User: The target is cobalt-precorrin 5A hydrolase / precorrin-3B C17-methyltransferase.

Target sequence: MTTIPDDVPIVIGLGCATAAEPREIIGLIEMCLSEANLHASQIAAMGTHVRKRDSLALMQAAAHFDLELRFLDDDDLAPGVPGTCEAVAAAAGPLLLGKRKSRYATCAIALAAPGFDLSGFGQPASPSAAMASSTLATSLAGP

Starting minibinder: NPRSLTLEESGLIHALFIEIHRIRNAGYEDAADEMDSIIERAVEGGDFDAERVIDALRRVIERHILN

Computed backbone of the complex, before any changes:
Amino acid sequence: MTTIPDDVPIVIGLGCATAAEPREIIGLIEMCLSEANLHASQIAAMGTHVRKRDSLALMQAAAHFDLELRFLDDDDLAPGVPGTCEAVAAAAGPLLLGKRKSRYATCAIALAAPGFDLSGFGQPASPSAAMASSTLATSLAGP
Amino acid sequence: NPRSLTLEESGLIHALFIEIHRIRNAGYEDAADEMDSIIERAVEGGDFDAERVIDALRRVIERHILN
Repeated sequence: MTTIPDDVPIVIGLGCATAAEPREIIGLIEMCLSEANLHASQIAAMGTHVRKRDSLALMQAAAHFDLELRFLDDDDLAPGVPGTCEAVAAAAGPLLLGKRKSRYATCAIALAAPGFDLSGFGQPASPSAAMASSTLATSLAGP
Repeated sequence: NPRSLTLEESGLIHALFIEIHRIRNAGYEDAADEMDSIIERAVEGGDFDAERVIDALRRVIERHILN
């Protein structure tokens, strides 16, 4: 019984308290995907509020899915949506799953609207950060 | 703790975690765990310095993967 096609792109909106661990956040995301009958391969983006730029746990959770964590400020959020993780997700399109909570984390899922473009979804890593990461990956490639 | 990360520092840390995840998926779990710990300790200690952290990560790679 599927209401959303298996290949439809989705966006994850996240929040957390300081105490959250990556495994808790990853588990919450997986629970939300299962509840909505969606697959991790459908995730086009993950976002959180820019006030969470210090959260290593959110960064590590996004990295687990091989995705960049996007940071949205108040002007980026979907207007009129009361929950922050919901407002983050809803910036990409209509909500598919409203806020779910674990002990220290929150998660919501939205459908990525037609024409969704990651470059318009919050703020990316700086060019300096991208260069540093590429340098580390180059070290793995060897000579 | 003592100071918040800048958005630039957060972007670097996130990019490093993505690369560490790829290293872990390539089968280097011990190296990836040590690299995660280096970043976590640097941030928790309030003295995050990108050049010092990247140098430490490179030493882990050399020790575990290239040798």

Model: All structures and binding outcomes here come from computational prediction, not measurement.

User: The first trial makes L7S, S10E and H14W. Binder Leu7 and Ser10 contact target Arg53, and His14 hydrogen-bonds to the target backbone at Met59, Leu67 and Leu69. Do these mutations improve predicted affinity?

Model: No, predicted affinity drops sharply. The variant cannot be placed reliably, so its contacts are unknown. Tryptophan may be too bulky so near the target backbone, but any of the three could be responsible. The starting design remains the template.

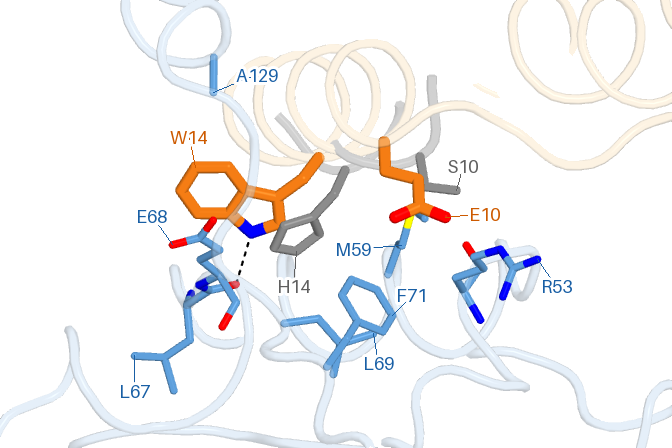
H14W and S10E near target Arg53, Met59 and Leu69, with old side chains gray, new ones orange and target residues blue. In every panel, a dashed line is a polar contact in that particular model; some don't hold up in repeat predictions, and the text doesn't count them.

User: I only have budget for variants predicted to bind better. Does L7T with F17Y and D36Y qualify? Binder Leu7 touches target Arg53, Phe17 lies against target Leu56, Met59 and Gln60, and Asp36 grazes that glutamine.

Model: It doesn't; predicted binding goes down. No dependable pose emerges, so contacts cannot explain the loss. The template stays.

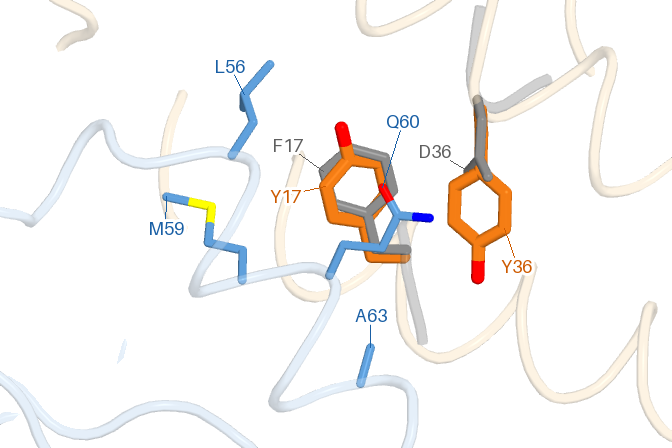
F17Y and D36Y beside target Leu56, Met59 and Gln60.

User: Classify the predicted effect of L12T, E19R and R58Q on binding. Binder Leu12 touches target Ala129, Glu19 hydrogen-bonds to target Ser133, and Arg58 skims target Thr135 and Ser139.

Model: Increased, in the prediction. Thr12 meets target Met131, Arg19 rests against target Ala137, and Gln58 makes only light contact. Arginine's long chain may suit this target helix, though its share is not isolated. All three enter the template.

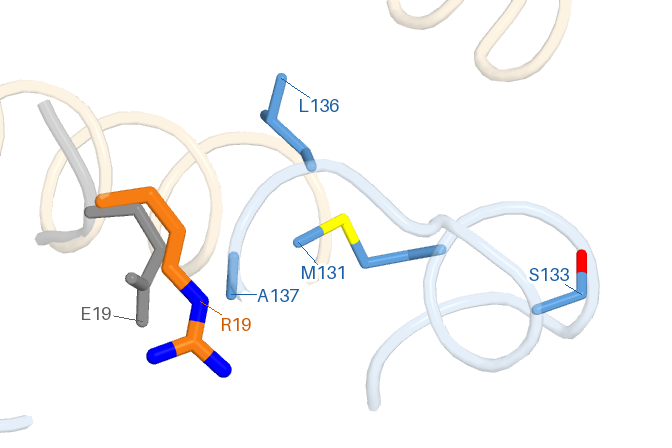
E19R beside target Ser133, Leu136 and Ala137.

User: How does E8T affect recognition? Binder Glu8, in the first helix, sits against target Ser128.

Model: Predicted recognition looks essentially the same. Thr8 only brushes target Ser126 and Ser128, while binder Ile65 gains contact with target Leu140. The glutamate probably contributes little, and the template is unchanged.

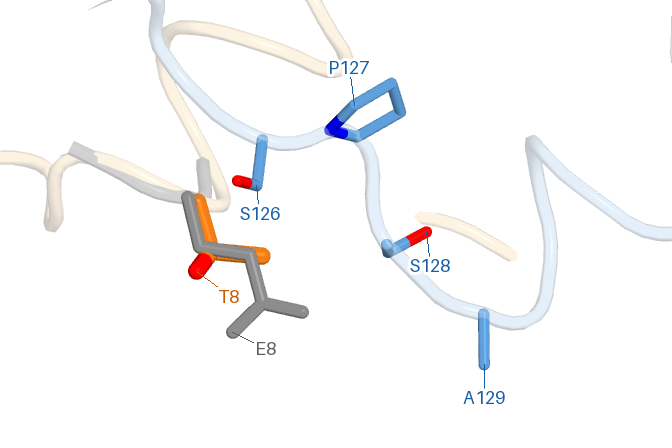
E8T near target Ser126 and Ser128.

User: Binder Leu7 now touches target Arg53 and Phe71. Is L7V expected to improve affinity?

Model: No, computed affinity drops. Val7 keeps Arg53 but loses Phe71, and among other shifts, binder His14 loses target Ala62 and Ala63. Valine is probably too short to reach the aromatic ring. The template keeps leucine.

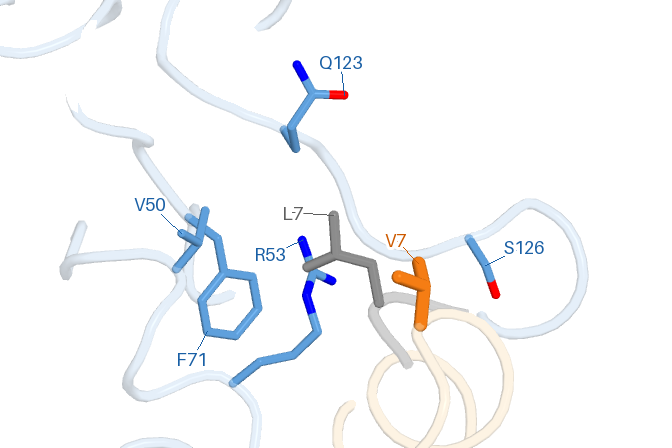
L7V near target Arg53 and Phe71.

User: Does G11Q with I18V and D30E qualify as an improvement? Binder Gly11 grazes target Ala125 and Ser126, Ile18 touches target Ala63, and Asp30 has no lasting target contact.

Model: It qualifies; predicted binding goes up greatly. Gln11 lies against Ala125 and hydrogen-bonds to the target backbone at Gln123, Pro124 and Ser126. Val18 retains Ala63, and Glu30 still has no steady partner. Glutamine is the likeliest contributor, since its amide can pair with a loop's exposed backbone, but it is not tested alone. This variant becomes the template.

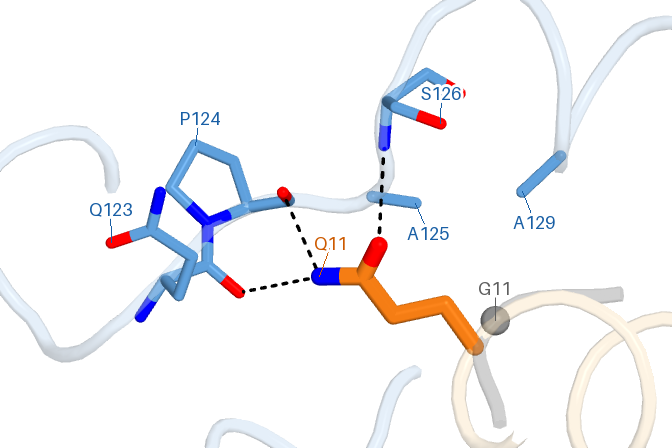
G11Q beside target Gln123, Pro124, Ala125 and Ser126.

User: Classify T12I, V43M and Q58Y together. In this template, binder Thr12 touches target Ala129, Val43 touches target Leu56, and Gln58 hydrogen-bonds to the backbone of target Ala137.

Model: Decreased, by a large predicted margin. Ile12 contacts target Ser128 and Ala129, Met43 keeps Leu56, and Tyr58 lies against target Ser139 without the backbone bond. Binder Glu40 also loses target Leu56. The missing bond or crowding by methionine could be responsible. None is kept.

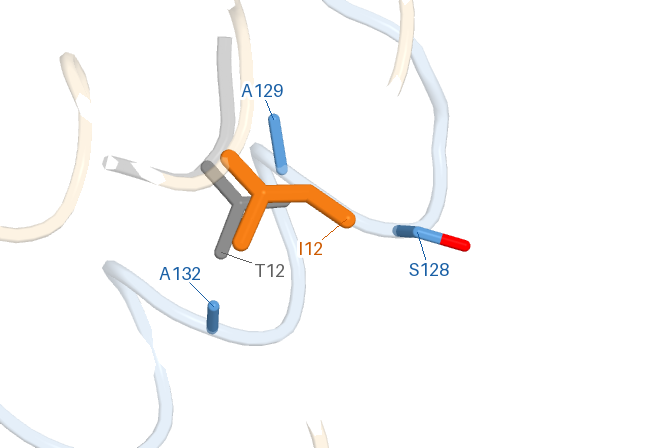
T12I beside target Ser128, Ala129 and Ala132.

User: Help me understand how A15R, F17Q and I61V affect recognition. Binder Ala15 skims target Ala129 and Ser133, Phe17 covers target Leu56, Met59 and Gln60, and Ile61 touches target Leu136.

Model: Modelled recognition suffers badly. Arg15 gains a salt bridge to target Glu68 and a hydrogen bond to Ser133. Gln17 bonds to the Gln60 backbone but loses Leu56, Val61 loses Leu136, and binder Glu40 no longer bonds to Gln60. The new polar contacts apparently cannot repay the lost hydrophobic ones. The template stands.

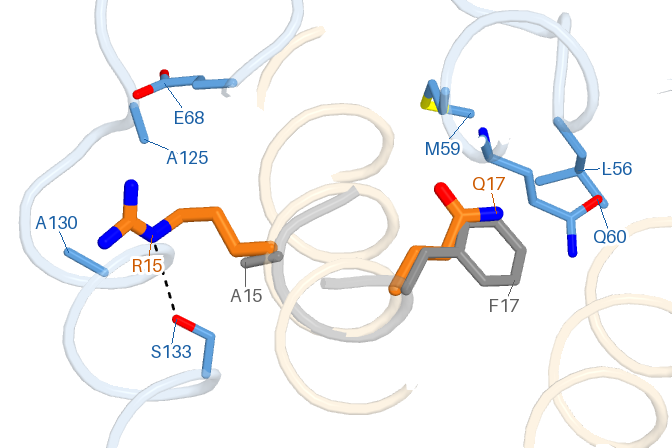
F17Q and A15R among target Leu56, Gln60, Glu68 and Ser133.

User: Does F17V alone improve modelled affinity? It replaces the binder ring lying on target Leu56, Met59 and Gln60.

Model: No, predicted affinity drops steeply, and no reliable pose remains. Valine is also hydrophobic, so this patch of target helix probably needs phenylalanine's reach and broad face as well. Phe17 stays.

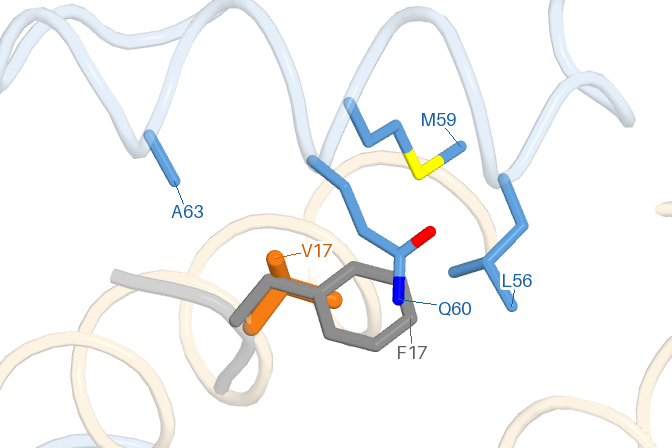
F17V near target Leu56, Met59 and Gln60.

User: Does L7F with E40P and L57F earn a place in my budget? Binder Leu7 touches target Phe71 and Gln123, Glu40 touches target Leu56 and hydrogen-bonds to target Gln60, and Leu57 meets target Leu136.

Model: It doesn't; predicted binding goes far down, with no trustworthy placement. Proline may disrupt the binder's second helix, and the larger rings may crowd their sites, but these effects cannot be separated. The template is unchanged.

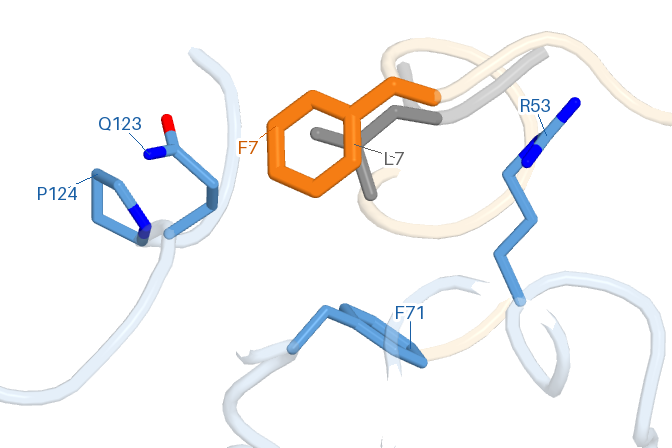
L7F near target Arg53, Phe71 and Gln123.

User: Classify H14S. Binder His14 hydrogen-bonds to the target backbone at Met59, Leu67 and Leu69, and also touches target Ala62, Ala63 and Glu68.

Model: Increased, and the predicted gain is large. Ser14 keeps only contact with Met59 and the bond to Leu69. However, binder Glu8, Ala15 and Val18 gain contacts with target Ser126, Glu68 and Leu67, respectively. A smaller side chain probably lets the whole helix settle better, outweighing the lost bonds. Ser14 joins the template.

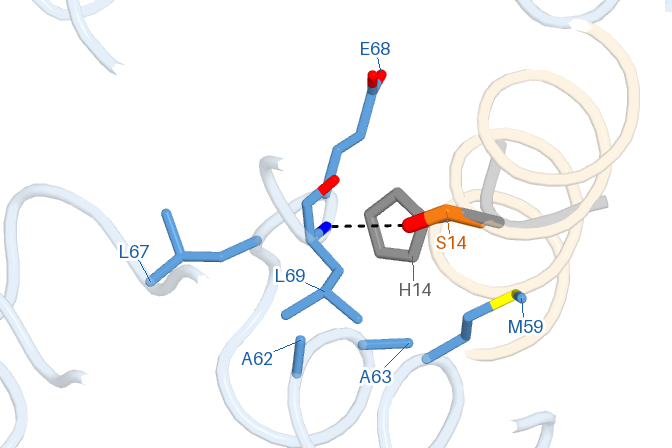
H14S beside target Met59, Leu67, Glu68 and Leu69.

User: What do L16E, H21F and L57V do to recognition? Binder Leu16 and Leu57 both touch target Leu136. His21 contacts target Ala63, His64 and Asp66, bonding to the His64 backbone.

Model: Predicted recognition suffers severely, and the binder finds no convincing pose. A charge beside hydrophobic Leu136 is a plausible cause, though the other mutations may contribute. None is carried forward.

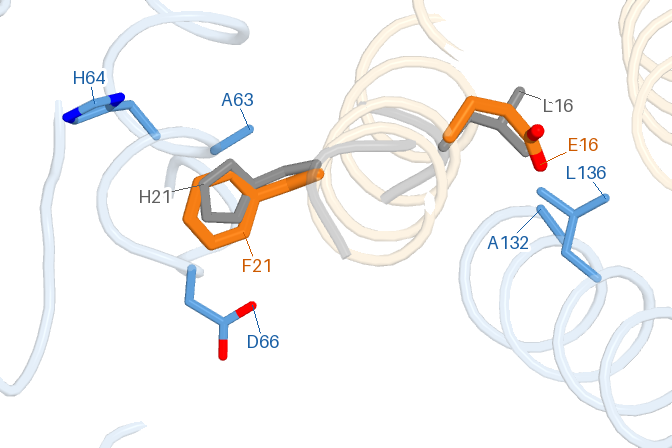
H21F and L16E, laid onto the template's pose, near target His64 and Leu136.

User: Do T12M, V18Y and H21N improve computed affinity? Binder Thr12 grazes target Ser128, Ala129 and Ala132. Val18 touches target Ala63, Asp66, Leu67 and Glu68, and His21 bonds to the backbone of target His64.

Model: No, predicted affinity is steady. Met12 engages the same neighbours more fully, Tyr18 loses Ala63, and Asn21 bonds to that alanine's backbone. Binder Arg19 gains a bond to target Ser133, but binder Arg22 loses its salt bridge to target Asp66. Gains and losses may cancel, and the template stays.

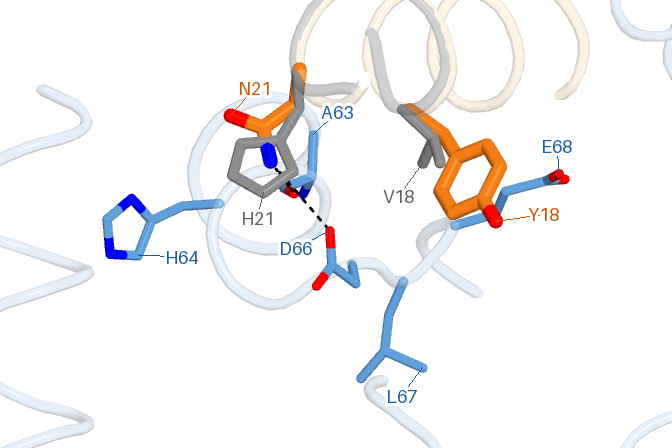
V18Y and H21N near target Ala63, His64 and Asp66.

User: Does F17K qualify as an improvement? Binder Phe17 still rests on target Leu56, Met59 and Gln60.

Model: It doesn't; computed binding falls sharply, leaving no credible pose. Lysine has length but lacks a flat ring, and its charge probably suits this largely nonpolar patch poorly. The template retains Phe17.

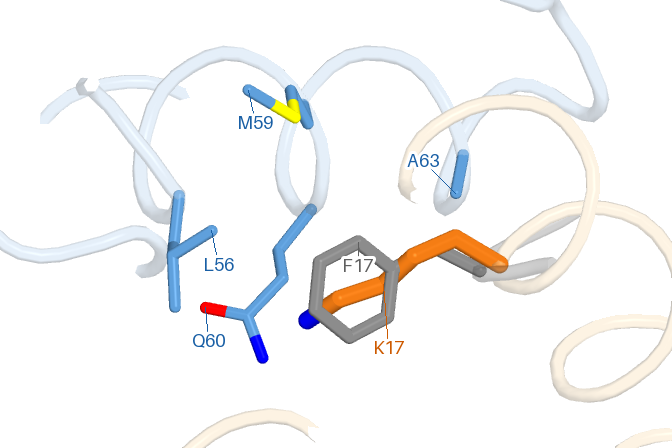
F17K, laid onto the template's pose, near target Leu56, Met59 and Gln60.

User: Classify R19H. Binder Arg19 lies along target Leu136 and Ala137.

Model: Unchanged, as modelled. His19 keeps both contacts and hydrogen-bonds to the side chain and backbone of target Ser133. Those bonds may merely replace bonds to water. The template keeps arginine.

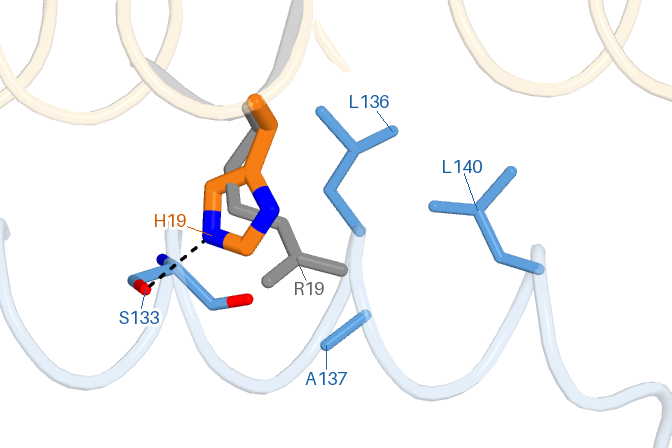
R19H beside target Ser133, Leu136 and Ala137.

User: How do E8T, H21Y and Q58L affect recognition? Binder Glu8, His21 and Gln58 hydrogen-bond to the target at Ser128, the His64 backbone and Ser139, respectively.

Model: Predicted recognition looks essentially the same. Thr8 touches target Ser126, Tyr21 keeps the His64 bond, and Leu58 meets target Thr135. Binder Gln11 loses its bond to target Gln123. The bonds to Ser128 and Ser139 seem dispensable in this combination. The template is retained.

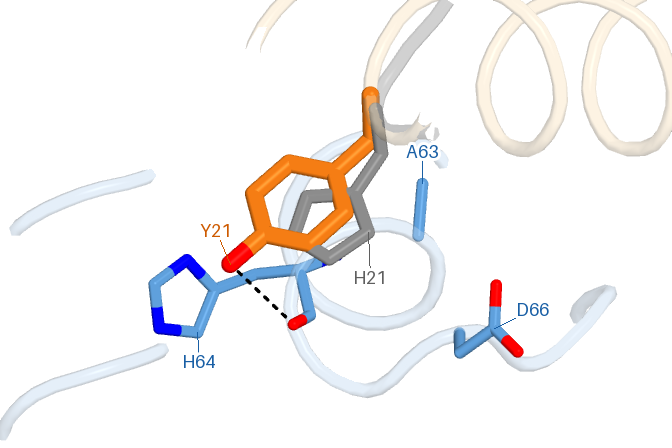
H21Y beside target Ala63, His64 and Asp66.

User: Which design is best overall?

Model: The template carrying G11Q, L12T, H14S, I18V, E19R, D30E and R58Q. It is predicted to bind far better than the start, with a confidently modelled interface.

Its sequence: NPRSLTLEESQTISALFVRIHRIRNAGYEEAADEMDSIIERAVEGGDFDAERVIDALQRVIERHILN

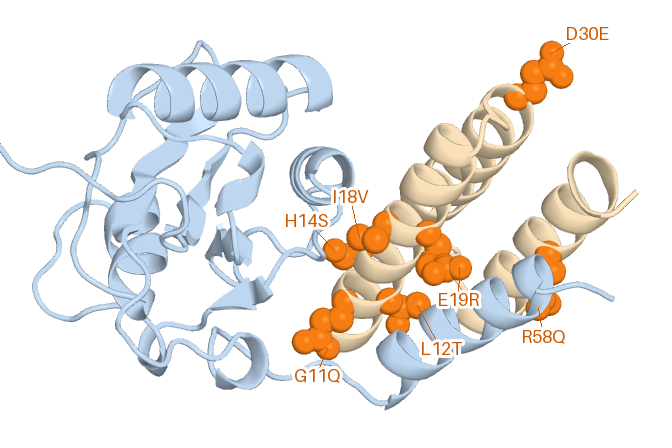
The final complex, with the target pale blue, the binder pale orange and side chains that differ from the start as orange spheres.

User: What does this target want from a binder?

Model: The predictions favor an interface carried by the binder's first helix. Single mutations give the clearest evidence: phenylalanine at 17 over target Leu56, Met59 and Gln60, leucine at 7 reaching target Phe71, and a small serine at 14 bonding to the backbone of target Leu69. Glutamine at 11, bonding to the target loop from Gln123 to Ser126, also looks valuable, though it arrives with other mutations.

Around these, the favored design keeps hydrophobic binder residues 16 and 57 on target Leu136, and 23, 61 and 65 on target Leu140. Binder Glu40 and Arg22 supply polar partners for target Gln60 and Asp66. Binder positions 8, 12, 18, 19, 21 and 58 tolerate some variation.

The predictions argue against giving up the ring at 17 or shortening 7. Less certainly, because the mutations come in groups, they discourage bulk at 14, charge at 16 and proline at 40. Overall, they favor side chains that fit and preserve hydrophobic contact over those that simply add hydrogen bonds.